# Substitutions in a minibinder against a bacterial PIN domain-containing protein

The target is a PIN domain-containing protein from bacteria.

Target sequence: MIAVDTNIIVRLLTNDDVSQARRAAEIIRNNEVFVTKTVLLETEWVLRYAYRIDRNTLADSVKRFLSLSNVHAEDPGSVTKAISWHESGLDFADALHLASANRAEKFVTFDRDMVKKSKEITDRYIPEVVEA

Starting binder sequence: SRDDELALFRFEQALIALAQNPDLDAEAVFESLEEDLLDPAVARAFGDGGEPSLENAEGLSPLQRRKVEALLENPEFREQVREFMARRAERERQ

Structure prediction before any mutation:
Amino acid sequence: MIAVDTNIIVRLLTNDDVSQARRAAEIIRNNEVFVTKTVLLETEWVLRYAYRIDRNTLADSVKRFLSLSNVHAEDPGSVTKAISWHESGLDFADALHLASANRAEKFVTFDRDMVKKSKEITDRYIPEVVEA
Amino acid sequence: SRDDELALFRFEQALIALAQNPDLDAEAVFESLEEDLLDPAVARAFGDGGEPSLENAEGLSPLQRRKVEALLENPEFREQVREFMARRAERERQ
């Protein structure tokens, strides 16, 4: 099993360097691949802000990548929830933080928008998001 | 199979990337996917120059069907794909 960095995933999703995309694809094909939550977080940020990919296209692309049978996310239950909550309107970083806080009763933040958006999600397993 | 899953993923992501990034070199991307684009089942879906269609999808594997669906969802690249396939077929005759 190997781990891959953000740029491996970015090349696969963007094809902005076809030589590196081919090489990245060869690495994925020949290995069991582990993807950390921190790499997923950085990948989303890079695609959103450097590549300006819209949130629905980005969510679909990440889901498709993680659906490959030899690609294994860290904490896959939390990652699946984070993607679902992001599709429902939560910022991805917030969704991943919140889903990873699975032992907490409450998630405390200064971000009023996060508090509001979290209440629009109907998942009974979401921690209560409260304003500090 | 793993090889089939990855090939479909790359095919779909390439079409999505081309739709999202106008600065991308479409010819270079298509060259990188050449073997997937030259899949005989995908070529048959274009038929004799008609629009690609799932109506002639008899005998396509689930993965081949998804490749045709991706082309249908990205109509702006259908002609470019057809032209690439035609140029590739011409090279093979020579």

Every structure and outcome here is a computational prediction, with nothing measured in the lab.

## Step 1: Arg10→Tyr/Ala14→Val

Arg10→Tyr/Ala14→Val underperforms badly in silico. In the starting binder's first helix, Arg10 rests against target Ala25 and Ala14 grazes target Asn15. The variant has no reliable docked arrangement. A rigid ring and a branched side chain may fit poorly here, but their effects cannot be separated.

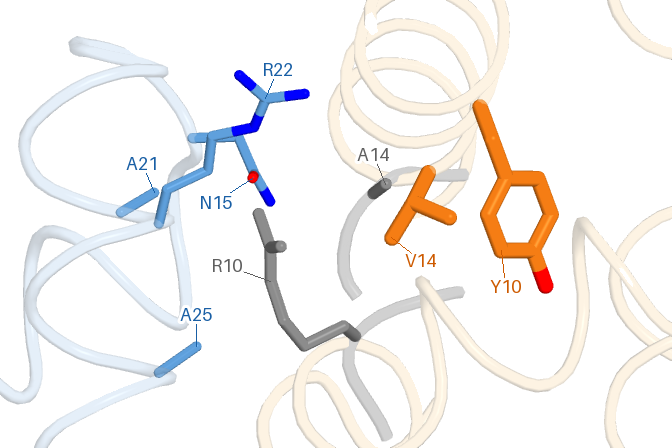
Arg10→Tyr/Ala14→Val overlaid on the earlier pose near target Asn15, Ala21, Arg22 and Ala25, with old side chains gray, new ones orange and target residues blue. Each close-up shows one of several predicted models, with close polar atoms joined by dashes; the text counts only contacts that most of the models share.

## Step 2: Ala14→His/Leu24→Arg/Glu31→Tyr

For Ala14→His/Leu24→Arg/Glu31→Tyr, the predicted effect is negative. His14 leans on target Asn15, but loop residue 24 loses its contact with target Asp16, despite arginine's complementary charge. Position 31 in helix 2 makes no lasting contact either way. Binder Gln13 and Ala17 also stop packing against target Ser61 and Thr14, suggesting that helix 1 sits less snugly.

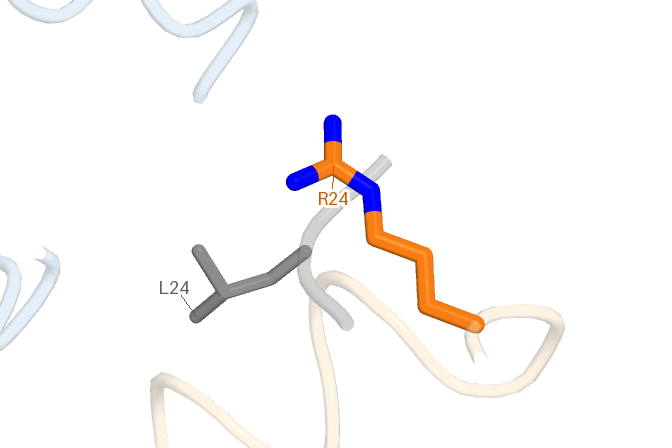
Leu24→Arg, with the old binder overlaid on the new pose and no target residue near enough to draw.

## Step 3: Arg10→Trp/Val29→Met

Arg10→Trp/Val29→Met ranks far lower than the incumbent, still the starting design. Both substitutions add bulk: one at target Ala25, the other where helix 2 brushes target Asn15 and Val18. Crowding is possible, but no dependable pose emerges to show it.

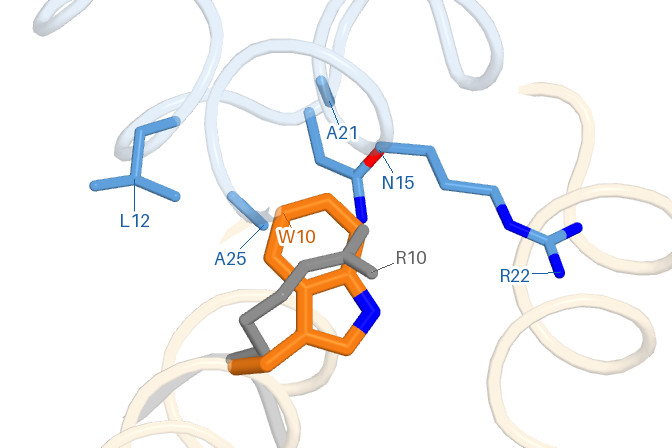
Arg10→Trp with target Leu12, Asn15, Ala21, Arg22 and Ala25.

## Step 4: Arg10→Trp/Glu31→Trp

Arg10→Trp/Glu31→Trp gives a predicted loss. Trp10 extends beyond target Ala25 to Leu12, Ala21 and Arg22, while Trp31 only skims target Arg22. Binder Gln13 again loses its packing against target Ser61, so the broader coverage may cost fit further along the helix. Since this variant docks, Trp10 alone seems insufficient to explain the missing pose in step 3.

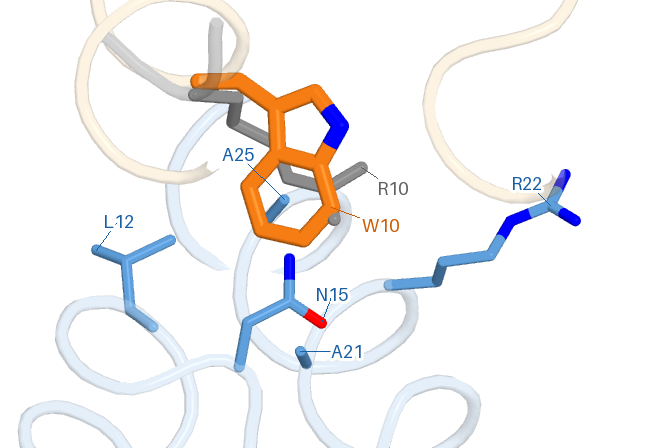
Arg10→Trp beside target Leu12, Asn15, Ala21, Arg22 and Ala25.

## Step 5: Glu5→Lys/Phe9→Arg/Gln13→Val

Glu5→Lys/Phe9→Arg/Gln13→Val is predicted to diminish binding sharply. In the incumbent, Glu5 hydrogen-bonds to target Ser69, Gln13 hydrogen-bonds to target Ser61, and Phe9 nestles among target Leu13, Arg64, Phe65 and Leu68. The variant finds no convincing pose. Plausibly, a positive charge suits that largely hydrophobic patch poorly, and valine cannot replace glutamine's hydrogen bond.

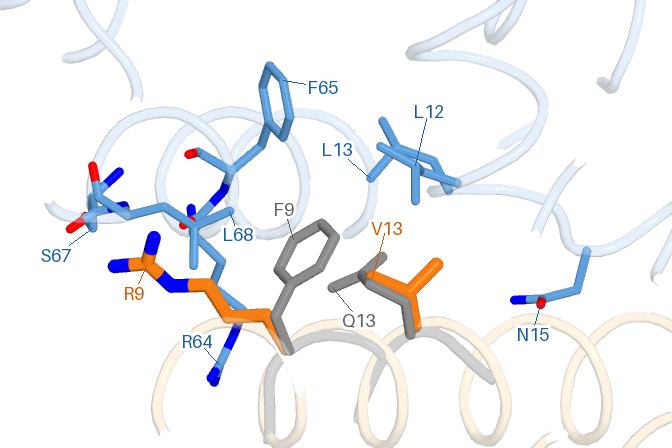
Phe9→Arg and Gln13→Val overlaid on the earlier pose, near target Leu13, Arg64, Phe65 and Leu68.

## Step 6: Leu6→Tyr/Phe9→Tyr/Leu24→Met

With Leu6→Tyr/Phe9→Tyr/Leu24→Met, the predicted loss is large. Tyr6 keeps target Arg29, trades Ala25 for Ile28 and Leu68, and hydrogen-bonds to target Asn70. Tyr9 exchanges target Leu13 for Leu12, and Met24 adds target Asn15 to Asp16. These contacts do not explain the drop, though placing the Tyr9 hydroxyl in nonpolar surroundings could be costly.

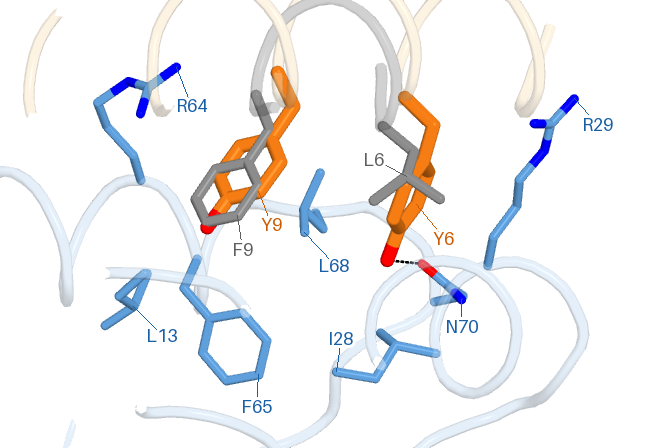
Phe9→Tyr and Leu6→Tyr among target Leu13, Ile28, Arg29, Phe65, Leu68 and Asn70.

## Step 7: Glu5→Thr/Leu6→Pro/Ala14→Leu

Glu5→Thr/Leu6→Pro/Ala14→Leu ranks much lower, and its placement is unresolved. Threonine may be too short for Glu5's hydrogen bonds to target Ser69, and Leu14 adds bulk beside target Asn15. Proline lacks a backbone NH and could distort helix 1 just where Leu6 meets target Ala25 and Arg29.

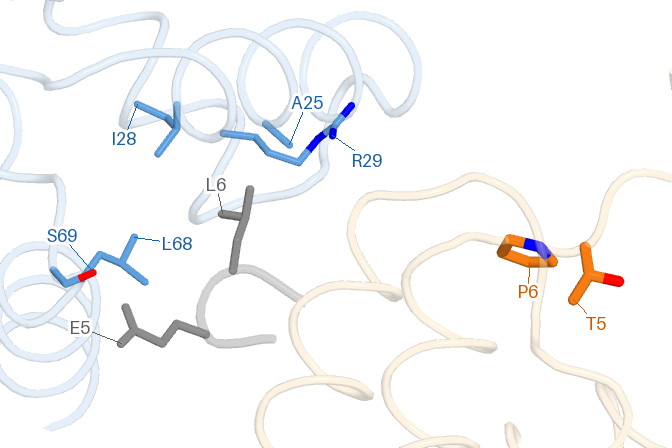
Leu6→Pro and Glu5→Thr overlaid on the earlier pose, near target Ala25, Arg29, Leu68 and Ser69.

## Step 8: Leu6→Ile/Ala17→Val

Leu6→Ile/Ala17→Val outperforms the starting design in silico. Ile6 keeps target Arg29 and shifts from Ala25 toward the hydrophobic Ile28 and Leu68. Val17 retains target Thr14 and also reaches Ile53. Binder Phe9 and Arg10 now touch target Leu12, and the Arg10 backbone hydrogen-bonds to target Asn15. These modest nonpolar changes may seat helix 1 better, and both carry forward.

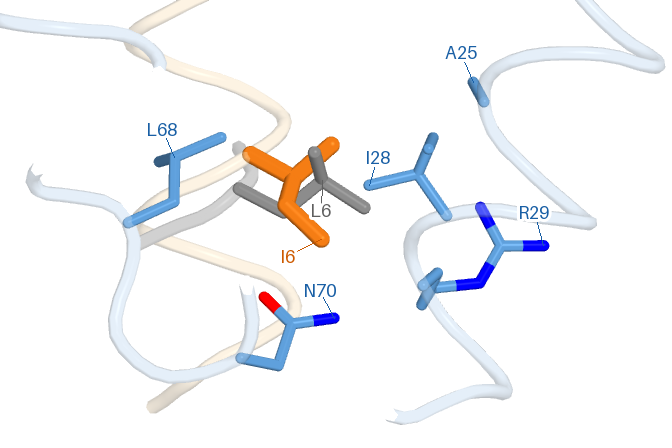
Leu6→Ile with target Ala25, Ile28, Arg29, Leu68 and Asn70.

## Step 9: Gln13→Met/Val17→Ala/Pro52→Val

Gln13→Met/Val17→Ala/Pro52→Val brings a large predicted gain. Met13 stays against target Leu13 but gives up the hydrogen bond to target Ser61. Ala17 keeps target Thr14 while losing Ile53, and loop position 52 has no persistent contact before or after.

The additions lie elsewhere: binder Ala28 meets target Val18, binder Glu34 meets target Arg22, and binder Asp36 forms a salt bridge with target Arg29. Engaging helix 2 and the following loop may outweigh the lapsed contacts of binder Asp3 and Arg10, though no single substitution can be credited. This variant becomes the incumbent.

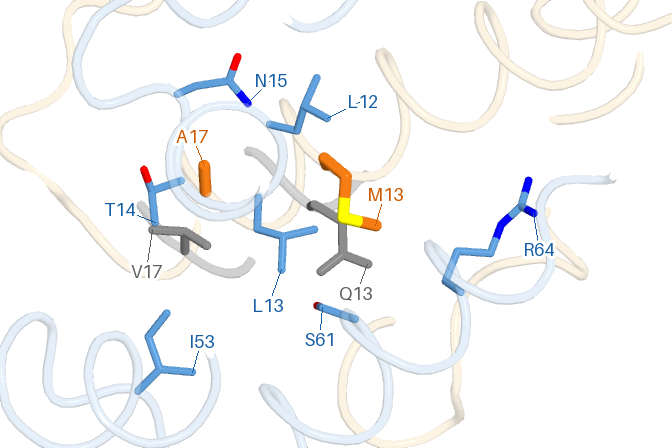
Gln13→Met and Val17→Ala near target Leu13, Thr14, Ile53 and Ser61.

## Step 10: Arg10→Lys/Glu12→Ala

The predicted effect of Arg10→Lys/Glu12→Ala is strongly negative, leaving no trustworthy pose. In the incumbent, Arg10 hydrogen-bonds to target Asn15 and lies against target Ala25, while Glu12 pairs with target Arg64. Alanine cannot form that salt bridge, and lysine keeps arginine's charge without its flat hydrogen-bonding group. Either could matter.

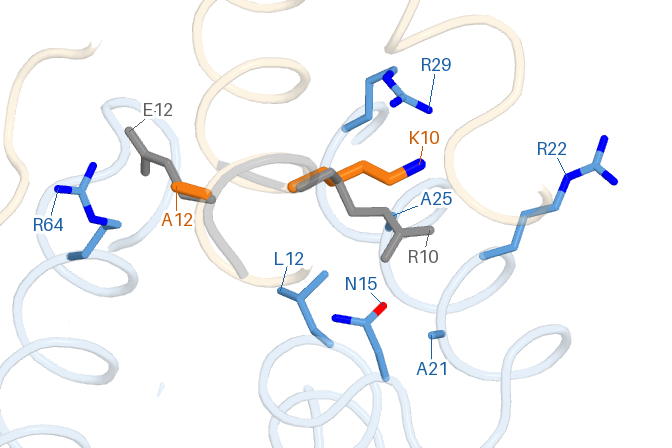
Arg10→Lys and Glu12→Ala near target Asn15, Ala25 and Arg64.

## Step 11: Ala17→Asn/Gln20→His

Ala17→Asn/Gln20→His underperforms by a wide margin in silico. Asn17 swaps packing on target Thr14 for a hydrogen bond to the target Leu13 backbone. His20 hydrogen-bonds to target Thr57, which Gln20 only grazed. However, the contacts that binder Ala28, Glu34 and Asp36 gained in step 9 disappear, suggesting that the new polar bonds come with a less favorable orientation.

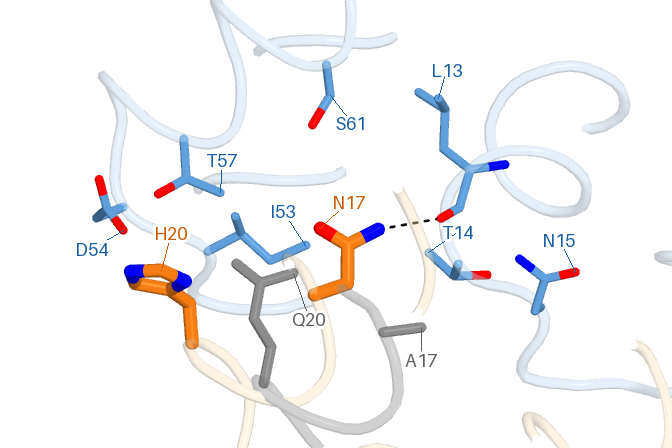
Ala17→Asn and Gln20→His near target Leu13, Thr14 and Thr57.

## Step 12: Arg2→Pro/Gly59→Arg

Arg2→Pro/Gly59→Arg ranks lower. At the start of helix 1, Arg2 forms a salt bridge with target Glu32, hydrogen-bonds to the target Arg29 backbone and rests on target Asn70. Pro2 merely brushes target Ser69. Meanwhile, loop residue Arg59 presses against target Arg64, which glycine hardly reached. Lost polar contacts and like-charge repulsion are both plausible costs.

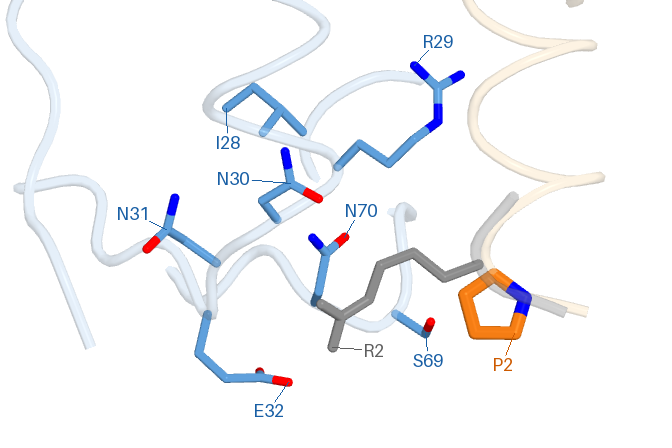
Arg2→Pro near target Arg29, Glu32, Ser69 and Asn70.

## Step 13: Phe9→Glu/Ala28→Gly/Asp36→Pro

Phe9→Glu/Ala28→Gly/Asp36→Pro produces a steep predicted loss and no credible docking. Glutamate puts a charge where Phe9 contacts target Leu12, Leu13, Arg64, Phe65 and Leu68. Gly28 removes the methyl group facing target Val18, and Pro36 cannot keep the salt bridge to target Arg29. All three may contribute.

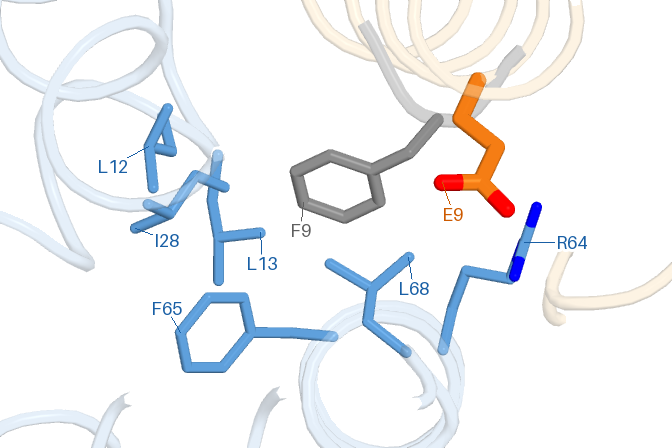
Phe9→Glu overlaid on the earlier pose, near target Leu12, Leu13, Arg64, Phe65 and Leu68.

## Step 14: Phe9→Leu/Ala14→Ile

Phe9→Leu/Ala14→Ile is predicted to weaken binding greatly, with no well-defined complex. Leucine is nonpolar but may not fill the space between target Leu13, Phe65 and Leu68 as the ring does. Ile14 also adds bulk beside target Asn15, so this is not a clean test of aromaticity.

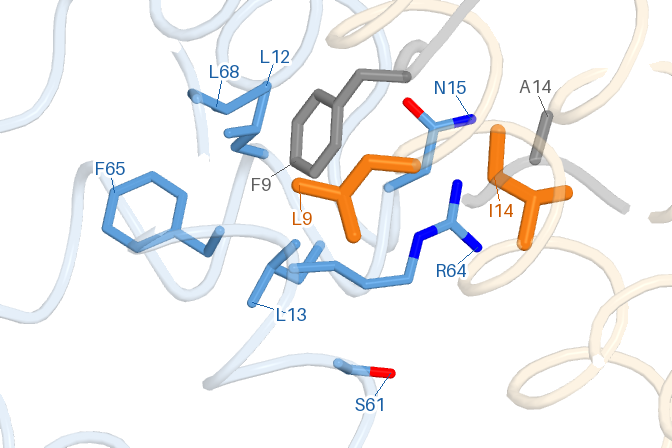
Phe9→Leu and Ala14→Ile near target Leu13, Asn15, Phe65 and Leu68.

## Step 15: Met13→Gln/Asp39→His/Leu63→Ser

For Met13→Gln/Asp39→His/Leu63→Ser, the predicted effect is positive. Gln13 keeps target Leu13 and restores the hydrogen bond to target Ser61. In helix 4, Ser63 replaces leucine's packing on target Asn56 and Thr57 with a hydrogen bond to target Asp60. Loop position 39 remains without a lasting contact, while binder Leu24 regains target Asp16. Polar side chains may better match this polar stretch of the target, and all three substitutions enter the incumbent.

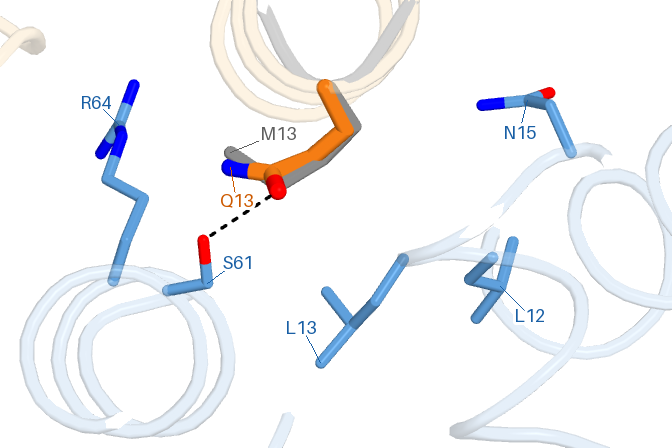
Met13→Gln with target Leu12, Leu13, Asn15, Ser61 and Arg64.

## Step 16: Glu34→Ser/Lys67→Val

Glu34→Ser/Lys67→Val ranks far below the new incumbent. Ser34 loses the loop's contact with target Arg22. In helix 4, Val67 keeps neither lysine's salt bridge to target Asp54 nor its packing on target Thr57. Binder Ser61 also lets go of target Asp60. Long, charged side chains appear useful for securing these flanks.

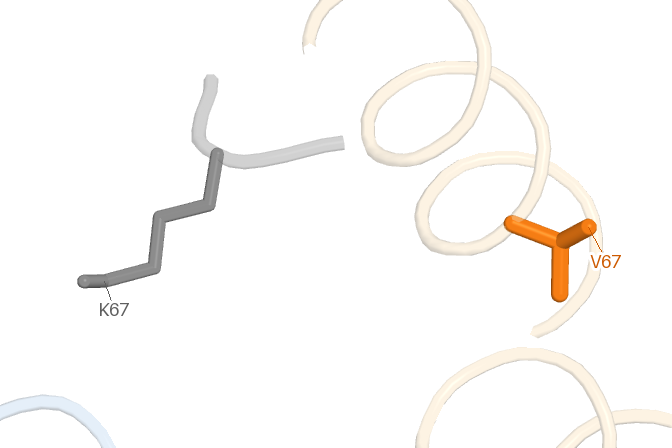
Lys67→Val, with the old binder overlaid on the new pose and no target residue within drawing range.

## Step 17: Arg10→Leu/Ile16→Asp/Gln64→Arg

Arg10→Leu/Ile16→Asp/Gln64→Arg underperforms severely in silico, and no pose is dependable. Leucine cannot reproduce Arg10's hydrogen bond to target Asn15. Asp16 introduces charge where isoleucine skimmed target Thr57 and Ser61. Binder Gln64 lay against target Thr57 and Asp60 and hydrogen-bonded to target Ser61, a fit that the longer arginine may spoil.

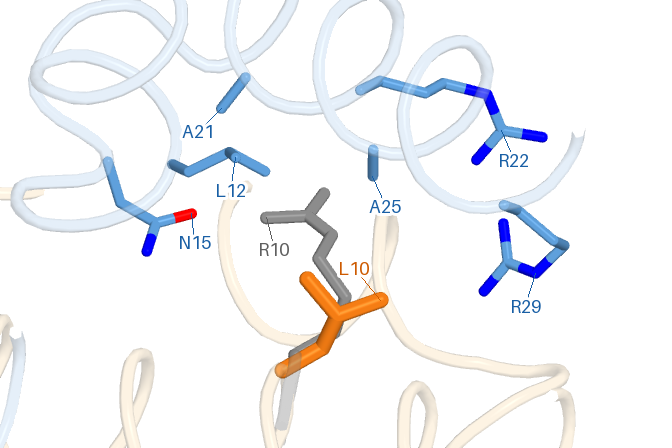
Arg10→Leu near target Leu12, Asn15, Ala21 and Ala25.

## Step 18: Ala14→Glu/Gln20→Tyr

Ala14→Glu/Gln20→Tyr yields a large predicted loss. Glu14 hydrogen-bonds to target Asn15, and Tyr20 keeps target Ile53 while adding hydrogen bonds to target Asp54 and Thr57. Yet binder Lys67 loses those same two partners, and binder Val29 loses target Asn15. The enlarged side chains seem to displace existing contacts.

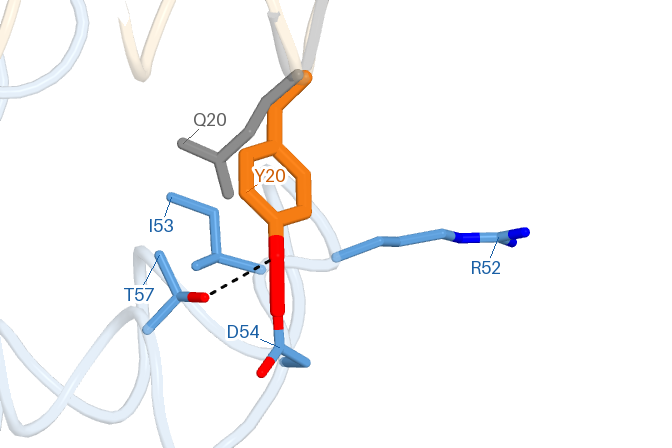
Gln20→Tyr with target Arg52, Ile53, Asp54 and Thr57.

## The best design

The step 15 design is the overall best. It ranks far higher than the start and has a confidently predicted interface. Its net substitutions are Leu6→Ile/Asp39→His/Pro52→Val/Leu63→Ser, since positions 13 and 17 return to their original residues.

Final binder sequence: SRDDEIALFRFEQALIALAQNPDLDAEAVFESLEEDLLHPAVARAFGDGGEVSLENAEGLSPSQRRKVEALLENPEFREQVREFMARRAERERQ

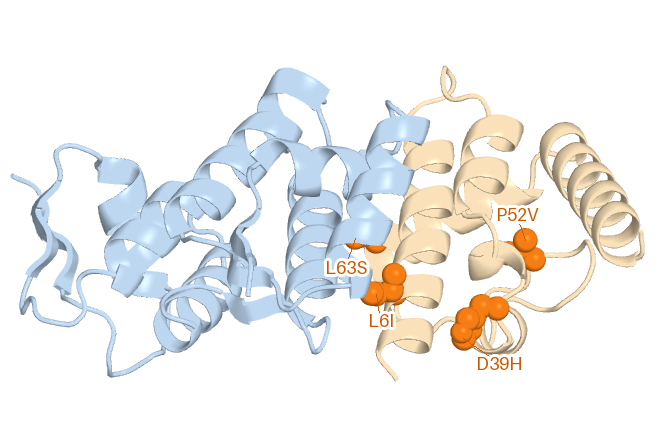
The final complex, with the target pale blue, the binder pale orange and side chains that differ from the start as orange spheres.

## What the predictions favor

Because substitutions came in groups, preferences at individual positions are inferences. The predictions favor a hydrophobic center on helix 1: binder Phe9 against target Leu12, Leu13, Phe65 and Leu68, and the aliphatic Ile6 against target Ile28 and Arg29.

Around that center they favor matched polar partners. Binder Arg2 pairs with target Glu32, Glu5 with target Ser69, Arg10 with target Asn15, and Glu12 with target Arg64. Position 13 accepts glutamine or methionine against target Leu13, with glutamine also hydrogen-bonding to target Ser61.

On one flank, binder Ala28 meets target Val18, and the acidic Glu34 and Asp36 meet target Arg22 and Arg29. On the other, binder Ser61 and Ser63 hydrogen-bond to target Asp60, binder Gln64 to target Ser61, and binder Lys67 forms a salt bridge with target Asp54.

Every variant that replaces binder Phe9 or Arg10, enlarges Ala14, or puts a ring at position 20 ranks lower. Position 17 fares best when small and nonpolar. The predictions also argue against proline in helix 1, positive charge beside target Arg64, and new local contacts that cost the binder its hold on the flanks.